# Side-chain swaps in a minibinder against a bacterial aldolase

The target is a putative 4-hydroxy-4-methyl-2-oxoglutarate aldolase from bacteria.

Target sequence: MELKELVERFRKLATASVSDAVDKVTGERGFMTHEMKPIFNCKIVGPAVTVKEVFALKNEGPKLALQAIDSAEEGSVLVISAENAKDYALFGGLMGTGAKVNGFEGAVLDGGVRDVNELKELNFPVFSRSIVPSTTLGRIVTVASNIPVACGGVMVHPGDIIVGDTDGVVVVPRAKAEEVLLKAEEIEETERKQTEDIKELKSIVKAVEKWARI

Starting binder sequence: SRARERKRRILEEFAREMPEEYAYIRRRYEEEGGGDDDETAFFYFLLEYLTPEGRRKFYRIVEAEMR

The predicted pose of the binder on its target:
């Protein structure tokens, strides 16, 4: 299945359903930590562009991260690994503007974000562990891009499908993406039918009794 | 590239809306060794020197370009 079709179909699914599907298809956790929260209500779906950052006492700008943004395909999701850097903003208005103009879906940060009002004005989705005013300059540097990284307690490989909404973020292994998609669509169809039964019977108790007799 | 063309259009529109701020930042970029051959470098340089009003206008221009 082509990447564009995968993204279009995942976009129609709740992140919770996709998370359940990853569990069922892979037997491994795909969902990120509960700390991973969006700065505003949003939906993101796209292939991961990964960036690894580490603590370092260097006055370097985020050149590797900006290069990764500038070279990525439109519709990508930026994933910044930083060893749970909650007190440092890994991303702000500068990187957000660059990502927006390069057609990114959003960003997922294993640390803090700043410039939240500016990012809202840009309508650029960001999921982060925290919101903080600090900068990374002289404290954190980018050391690699397009490698496997840990983010929010989950391993993310370049090209993995990132699915996020108000409930959080789930990582879909690219190699299993079609299987996960079909399973998530099945889960949502089953839940839709169960919801219709509850509404028609106007009773959870009566709906449970119906399902138990079947 | 589409992103490079977007950056160029955004900078042109900002220069039209905020000509004095644009000219100041362009001069400062040149004083720090920046050249005319890399509009992407200037795009990111400008973002660091915008005033609060300039930044608000710049973000609206970016959002409008991406619609």
């Amino acid at each position: 299945m082509e990447l564009k079709e995968l993204v279009e179909r995942f976009r129609k699914l709740a992140t919770a359903s996709v998370s359940d599907a990853v569990d069922k298809v892979t037997g491994e956790r795909g969902f990120m930590t509960h700390e991973m929260k969006p700065i505003f209500n949003c939906k993101i779906v796209g292939p991961a562009v990964t960036v690894k950052e580490v603590f370092a006492l260097k006055n370097e700008g985020p050149k590797l991260a900006l290069q990764a943004i500038d070279s990525a395909e439109e519709g990508s999701v930026l994933v910044i690994s930083a060893e749970n850097a909650k007190d440092y903003a890994l991303f702000g208005g500068l990187m957000g503007t660059g990502a927006k103009v390069n057609g990114f879906e959003g960003a997922v940060l294993d640390g803090g974000v700043r410039d939240v009002n500016e990012l809202k004005e840009l309508n650029f989705p960001v999921f982060s562990r925290s919101i903080v005013p600090s900068t990374t300059l002289g404290r954190i540097v980018t050391v690699a891009s397009n490698i496997p990284v840990a983010c929010g307690g989950v391993m993310v490989h370049p090209g993995d499908i990132i699915v996020g909404d108000t409930d959080g973020v789930v990582v879909v292994p690219r190699a299993k993406a079609e299987e996960v998609l079909l399973k998530a669509e099945e889960i949502e169809e089953t839940e839709r039918k169960q919801t219709e039964d509850i509404k028609e019977l106007k009773s959870i108790v009566k709906a449970v009794e119906k399902w138990a007799r079947i | 590239s589409r992103a490079r063309e977007r950056k160029r259009r955004i900078l042109e529109e900002f220069a039209r809306e905020m000509p004095e701020e644009y000219a100041y930042i362009r001069r400062r970029y040149e004083e720090e060794g920046g050249g005319d051959d890399d509009e992407t470098a200037f795009f990111y340089f400008l973002l660091e020197y915008l005033t609060p009003e300039g930044r608000r206008k710049f973000y609206r221009i970016v959002e409008a370009e991406m619609r």

All structures here are computed, so every effect on binding is a prediction, not a measurement.

## Arginines on binder helices 1 and 2

Binder R2, on helix 1, forms a salt bridge with target E74. Does R2K help, hurt, or come out neutral?

Prediction: Neutral, so the starting design remains the incumbent. Lysine keeps the positive charge but only grazes E74, which suggests that this bridge contributes little.

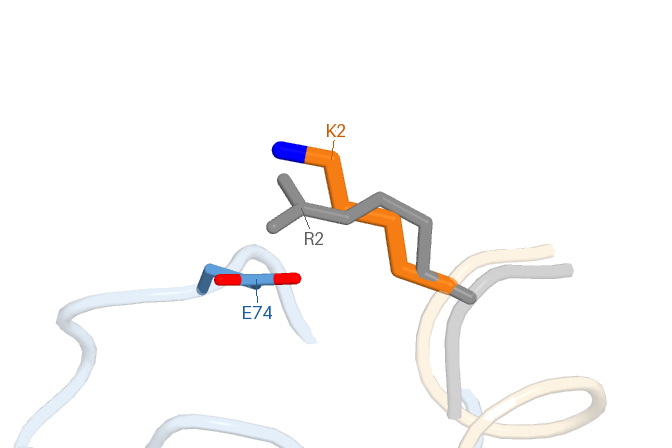
R2K beside target E74, with the old side chain in gray, the new one in orange and the target in blue. Each close-up shows one of several predicted models, with close polar atoms joined by dashes; some don't hold up in repeat predictions, and the text doesn't count them.

Binder R28, on helix 2, has no lasting contact with the target. Is binding better after R28L, or not?

Prediction: Not better; about the same, and R28 stays. Leucine does not engage the target either, which probably explains why trading charge for a hydrophobic group matters so little.

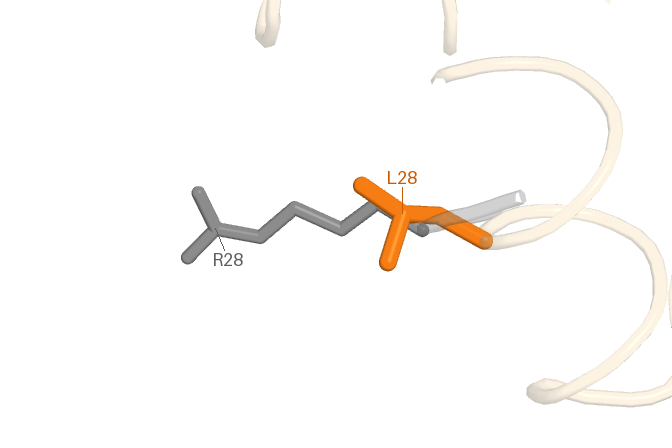
R28L, with no target residue near enough to draw.

## The face of binder helix 3

Binder L47 rests against target L94 and T97. Frankly, is L47V bad news for binding?

Prediction: No, good news: modelled binding improves, and the mutant becomes the incumbent. Valine touches the same two residues, while binder Y44 now packs against target D70 as well as hydrogen-bonding to it. The shorter side chain may let the helix settle more snugly.

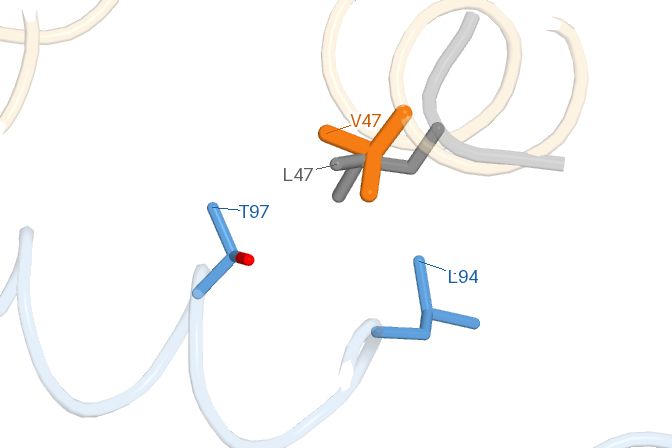
L47V with target L94 and T97.

Binder T40 only brushes target D70. Would T40N make the binder worse or better?

Prediction: Better, and T40N joins L47V in the incumbent. Asparagine forms a hydrogen bond with D70. Its amide reaches farther than threonine's hydroxyl, which likely brings a donor within range of the carboxylate.

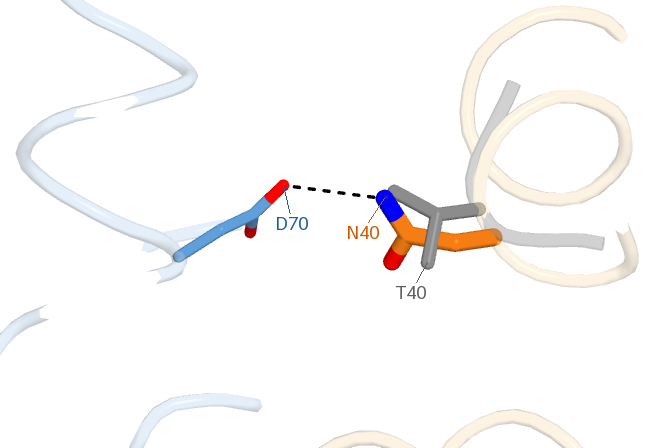
T40N with target D70.

## Along binder helices 1 and 4

Binder E17, on helix 1, makes no consistent contact with the target. How does E17Q rate: helpful, harmful, or neutral?

Prediction: Neutral, and the incumbent stands. Glutamine finds no partner on the target either, so the charge here seems to have little bearing on the interface.

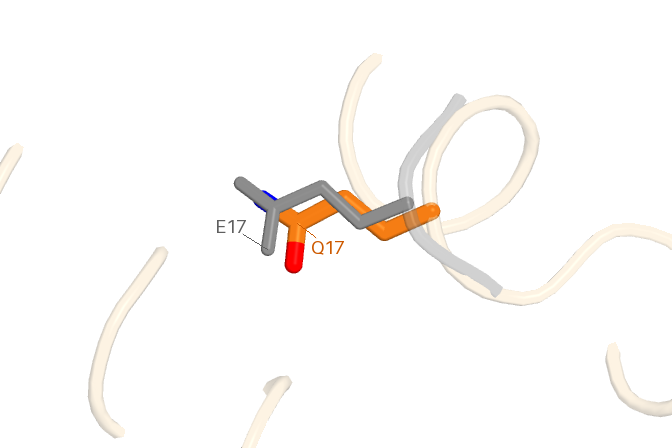
E17Q, with no target residue close enough to show.

Binder A3, on helix 1, sits against target N102. Is binding better after A3R, or not?

Prediction: No, it is worse, and alanine stays. Arginine still packs against N102 and adds hydrogen bonds to it and to the backbone of target D70 and A72. These gains do not explain the decline; confining a long, charged side chain may cost more than the bonds repay.

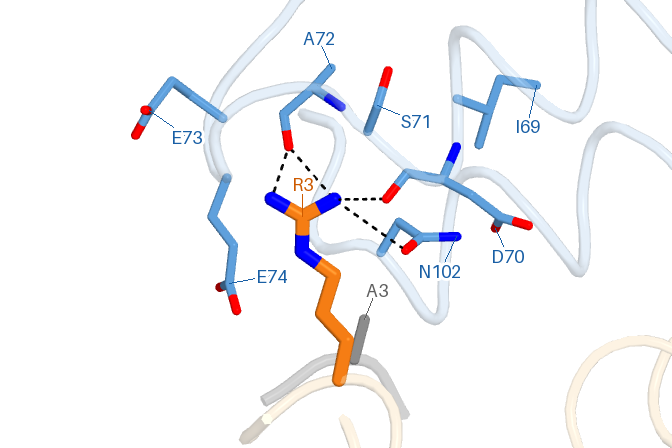
A3R with target residues I69 through E74 and N102.

Binder E63, on helix 4, has a salt bridge to target K100. Honestly, is E63D bad news?

Prediction: No, it is neutral news, and the swap is not kept. The shorter aspartate loses regular contact with the target at no apparent cost. The bridge is probably worth little, as is common for charge pairs exposed to water.

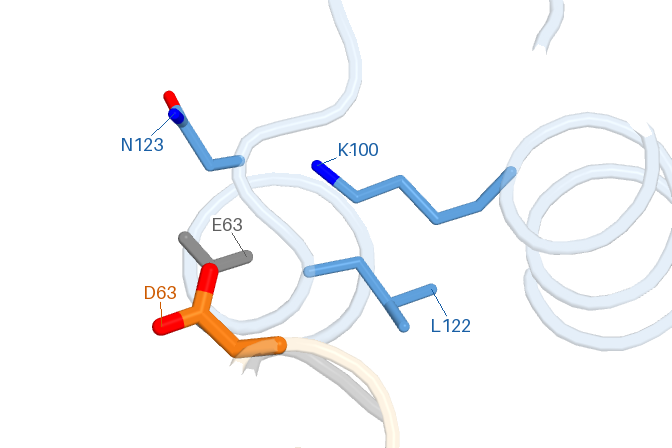
E63D with target K100, L122 and N123.

Binder R6, on helix 1, forms a salt bridge with target E74, packs against target V101 and hydrogen-bonds to that valine's backbone. Hypothetically, would R6Y make binding worse or better?

Prediction: Far worse, so the incumbent keeps R6. Tyrosine merely skims E74 and V101. Its rigid, uncharged ring cannot form the salt bridge and appears poorly placed to replace the other interactions.

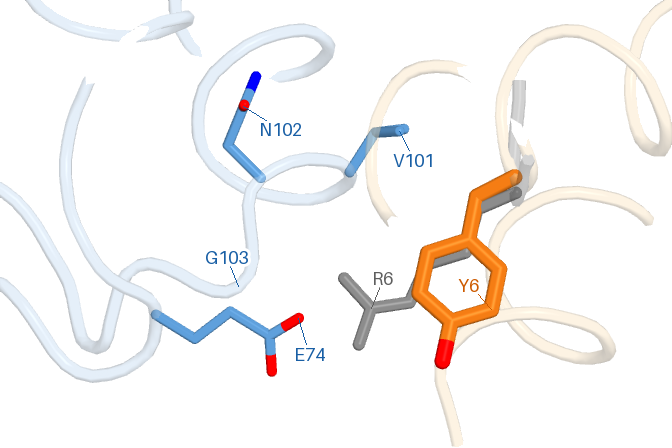
R6Y with target E74, V101, N102 and G103.

Binder R2 still pairs with target E74 in the incumbent, L47V+T40N. On this background, does R2K help, hurt, or make no difference?

Prediction: It makes about no difference, and R2 stays. Lysine again hardly reaches E74, supporting the idea that this bridge is dispensable.

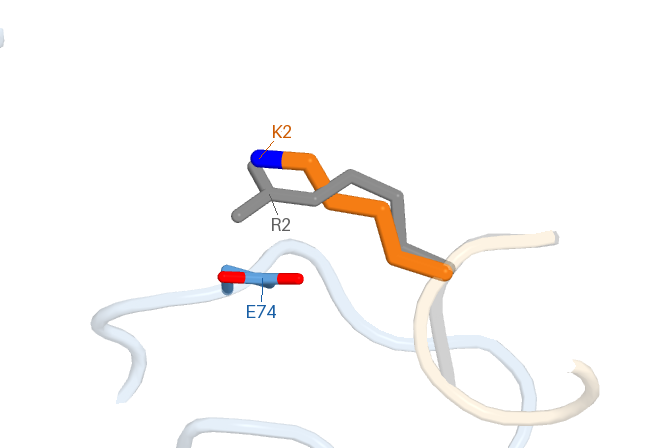
R2K next to target E74.

Binder A3 offers target N102 only a methyl side chain to pack against. Is binding better after A3E, or not?

Prediction: No, it is far worse, and the mutant is dropped. Glutamate still lies against N102, so contacts alone give no explanation. Since long residues of both charges do harm, the site probably favors a small one. Repulsion from nearby target D70 could account for glutamate's larger penalty.

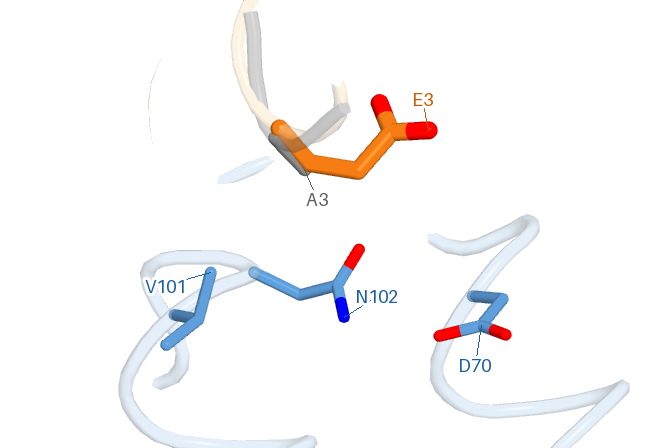
A3E with target D70, V101 and N102.

Binder R6 engages both the charge of target E74 and the backbone and side chain of target V101. Plainly put, is R6K bad news?

Prediction: Yes, computed binding suffers, and arginine stays. Lysine preserves the salt bridge but loses the hydrogen bond and packing at V101. The surviving bridge may be why it does less harm than tyrosine, yet serving both partners seems to take arginine's reach and multiple hydrogen-bond donors.

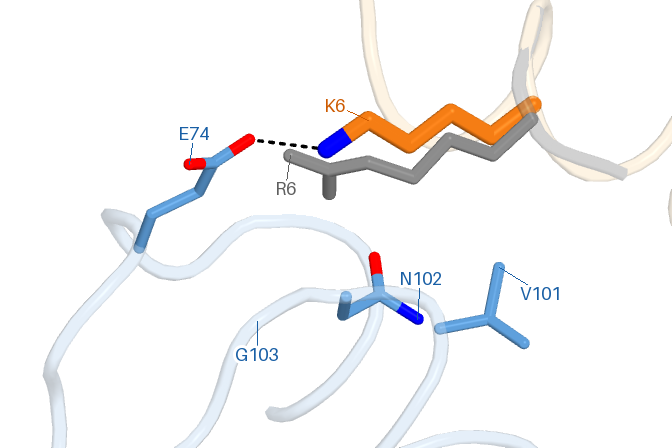
R6K with target E74, V101, N102 and G103.

## Binder helix 4 near target K100 and L122

Binder E63 pairs its negative charge with target K100. Would E63L leave the binder worse off or better off?

Prediction: Better off, making L47V+T40N+E63L the incumbent. Leucine gives up the salt bridge and packs against target L122. Aspartate also loses the bridge but brings no gain, so the benefit likely comes from the new hydrophobic contact.

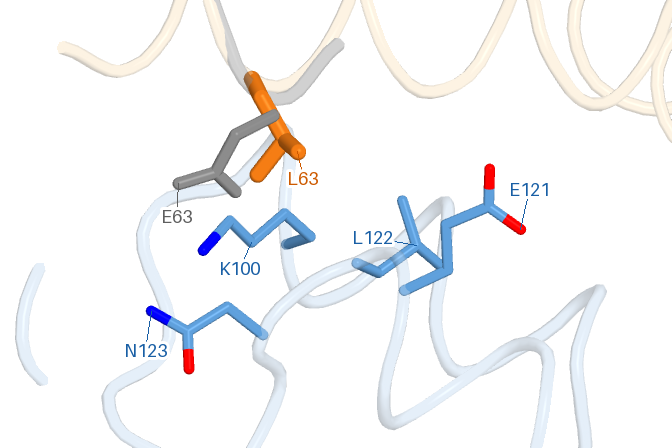
E63L with target K100, E121, L122 and N123.

Binder L63 now leans on target L122. How does L63F rate: does it help, hurt, or do neither?

Prediction: It hurts badly, and leucine stays. Phenylalanine lies against target N123 instead of L122, and binder V62 loses its packing with target V101. The ring seems too bulky for leucine's place and may disturb the fit of its neighbor.

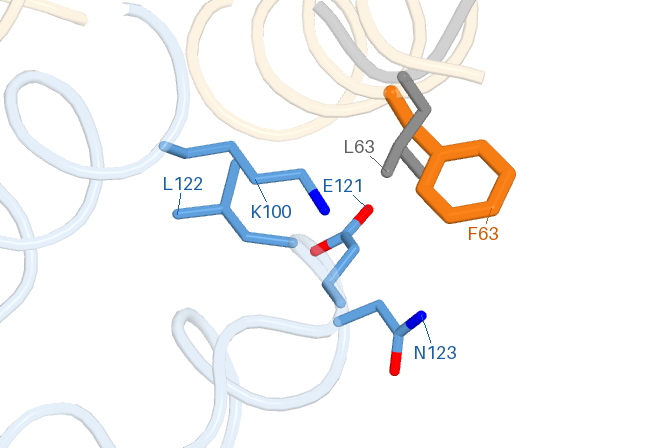
L63F with target K100, E121, L122 and N123.

## Around target D70

Binder K7, on helix 1, makes a salt bridge with target D70 and packs against target V101. Is binding better after K7Y, or not?

Prediction: No, it is worse, so lysine stays. Tyrosine keeps the V101 packing and forms hydrogen bonds with target D70 and N102. These neutral bonds apparently do not make up for losing a positive charge beside D70.

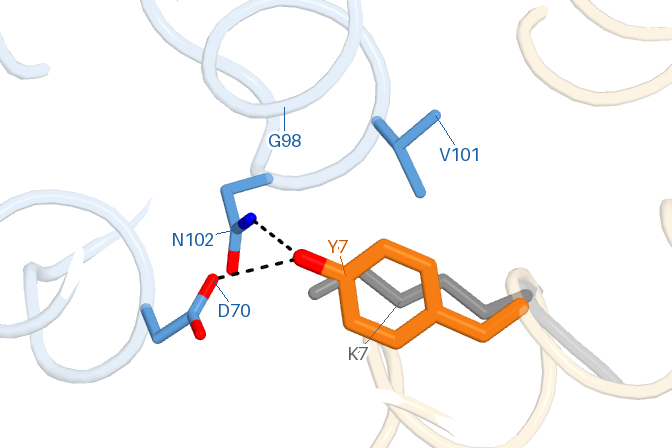
K7Y with target D70, G98, V101 and N102.

Binder Y44, on helix 3, lies across target L66, D70, L94 and G98 and hydrogen-bonds to D70. Frankly, is Y44V bad news?

Prediction: Yes, modelled binding suffers greatly, and the incumbent is unchanged. Valine retains only the L94 contact. It is probably too small to cover this patch, and it has no hydroxyl for D70, though this one swap cannot separate the two losses.

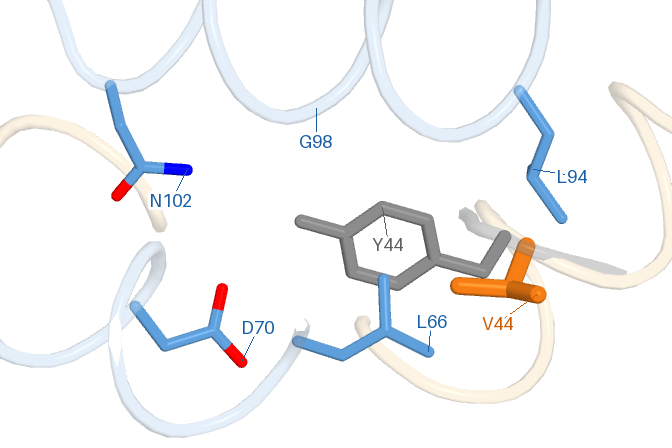
Y44V with target L66, D70, L94, G98 and N102.

## The whole interface

The best design is L47V+T40N+E63L. It is predicted to bind far better than the starting design, and its interface is modelled with confidence.

Final binder sequence: SRARERKRRILEEFAREMPEEYAYIRRRYEEEGGGDDDENAFFYFLVEYLTPEGRRKFYRIVLAEMR

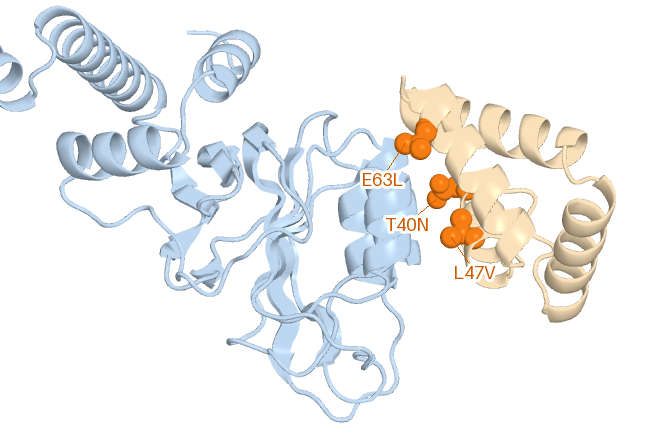
The final complex, with the target in pale blue, the binder in pale orange and the side chains from L47V+T40N+E63L as orange spheres.

What does this target want from a binder?

The predictions favor well-fitted hydrophobic packing, together with polar partners for target D70 and E74. On binder helix 1, that means arginine at position 6 to span target E74 and V101, lysine at 7 to pair with D70, and a small residue, alanine, at 3.

On binder helix 3, they favor tyrosine at 44 to cover target L66, L94 and G98 while bonding to D70, asparagine at 40 as another donor to D70, and a compact valine at 47 against target L94 and T97. On binder helix 4, leucine at 63 joins Y59 and V62 around target L122. Binder I10, F43 and M66 add packing at target V101, though these three, like Y59 and V62, are untested by swaps.

The predictions argue against long, charged residues at binder position 3, lysine or tyrosine at 6, tyrosine at 7, a small side chain at 44 and a bulky ring at 63. The swaps at 2, 17 and 28 make little difference. Salt bridges are best judged individually: binder R6 and K7 appear worth keeping, whereas the bridge from R2 seems expendable and the one from E63 is better traded for a hydrophobic contact of suitable size.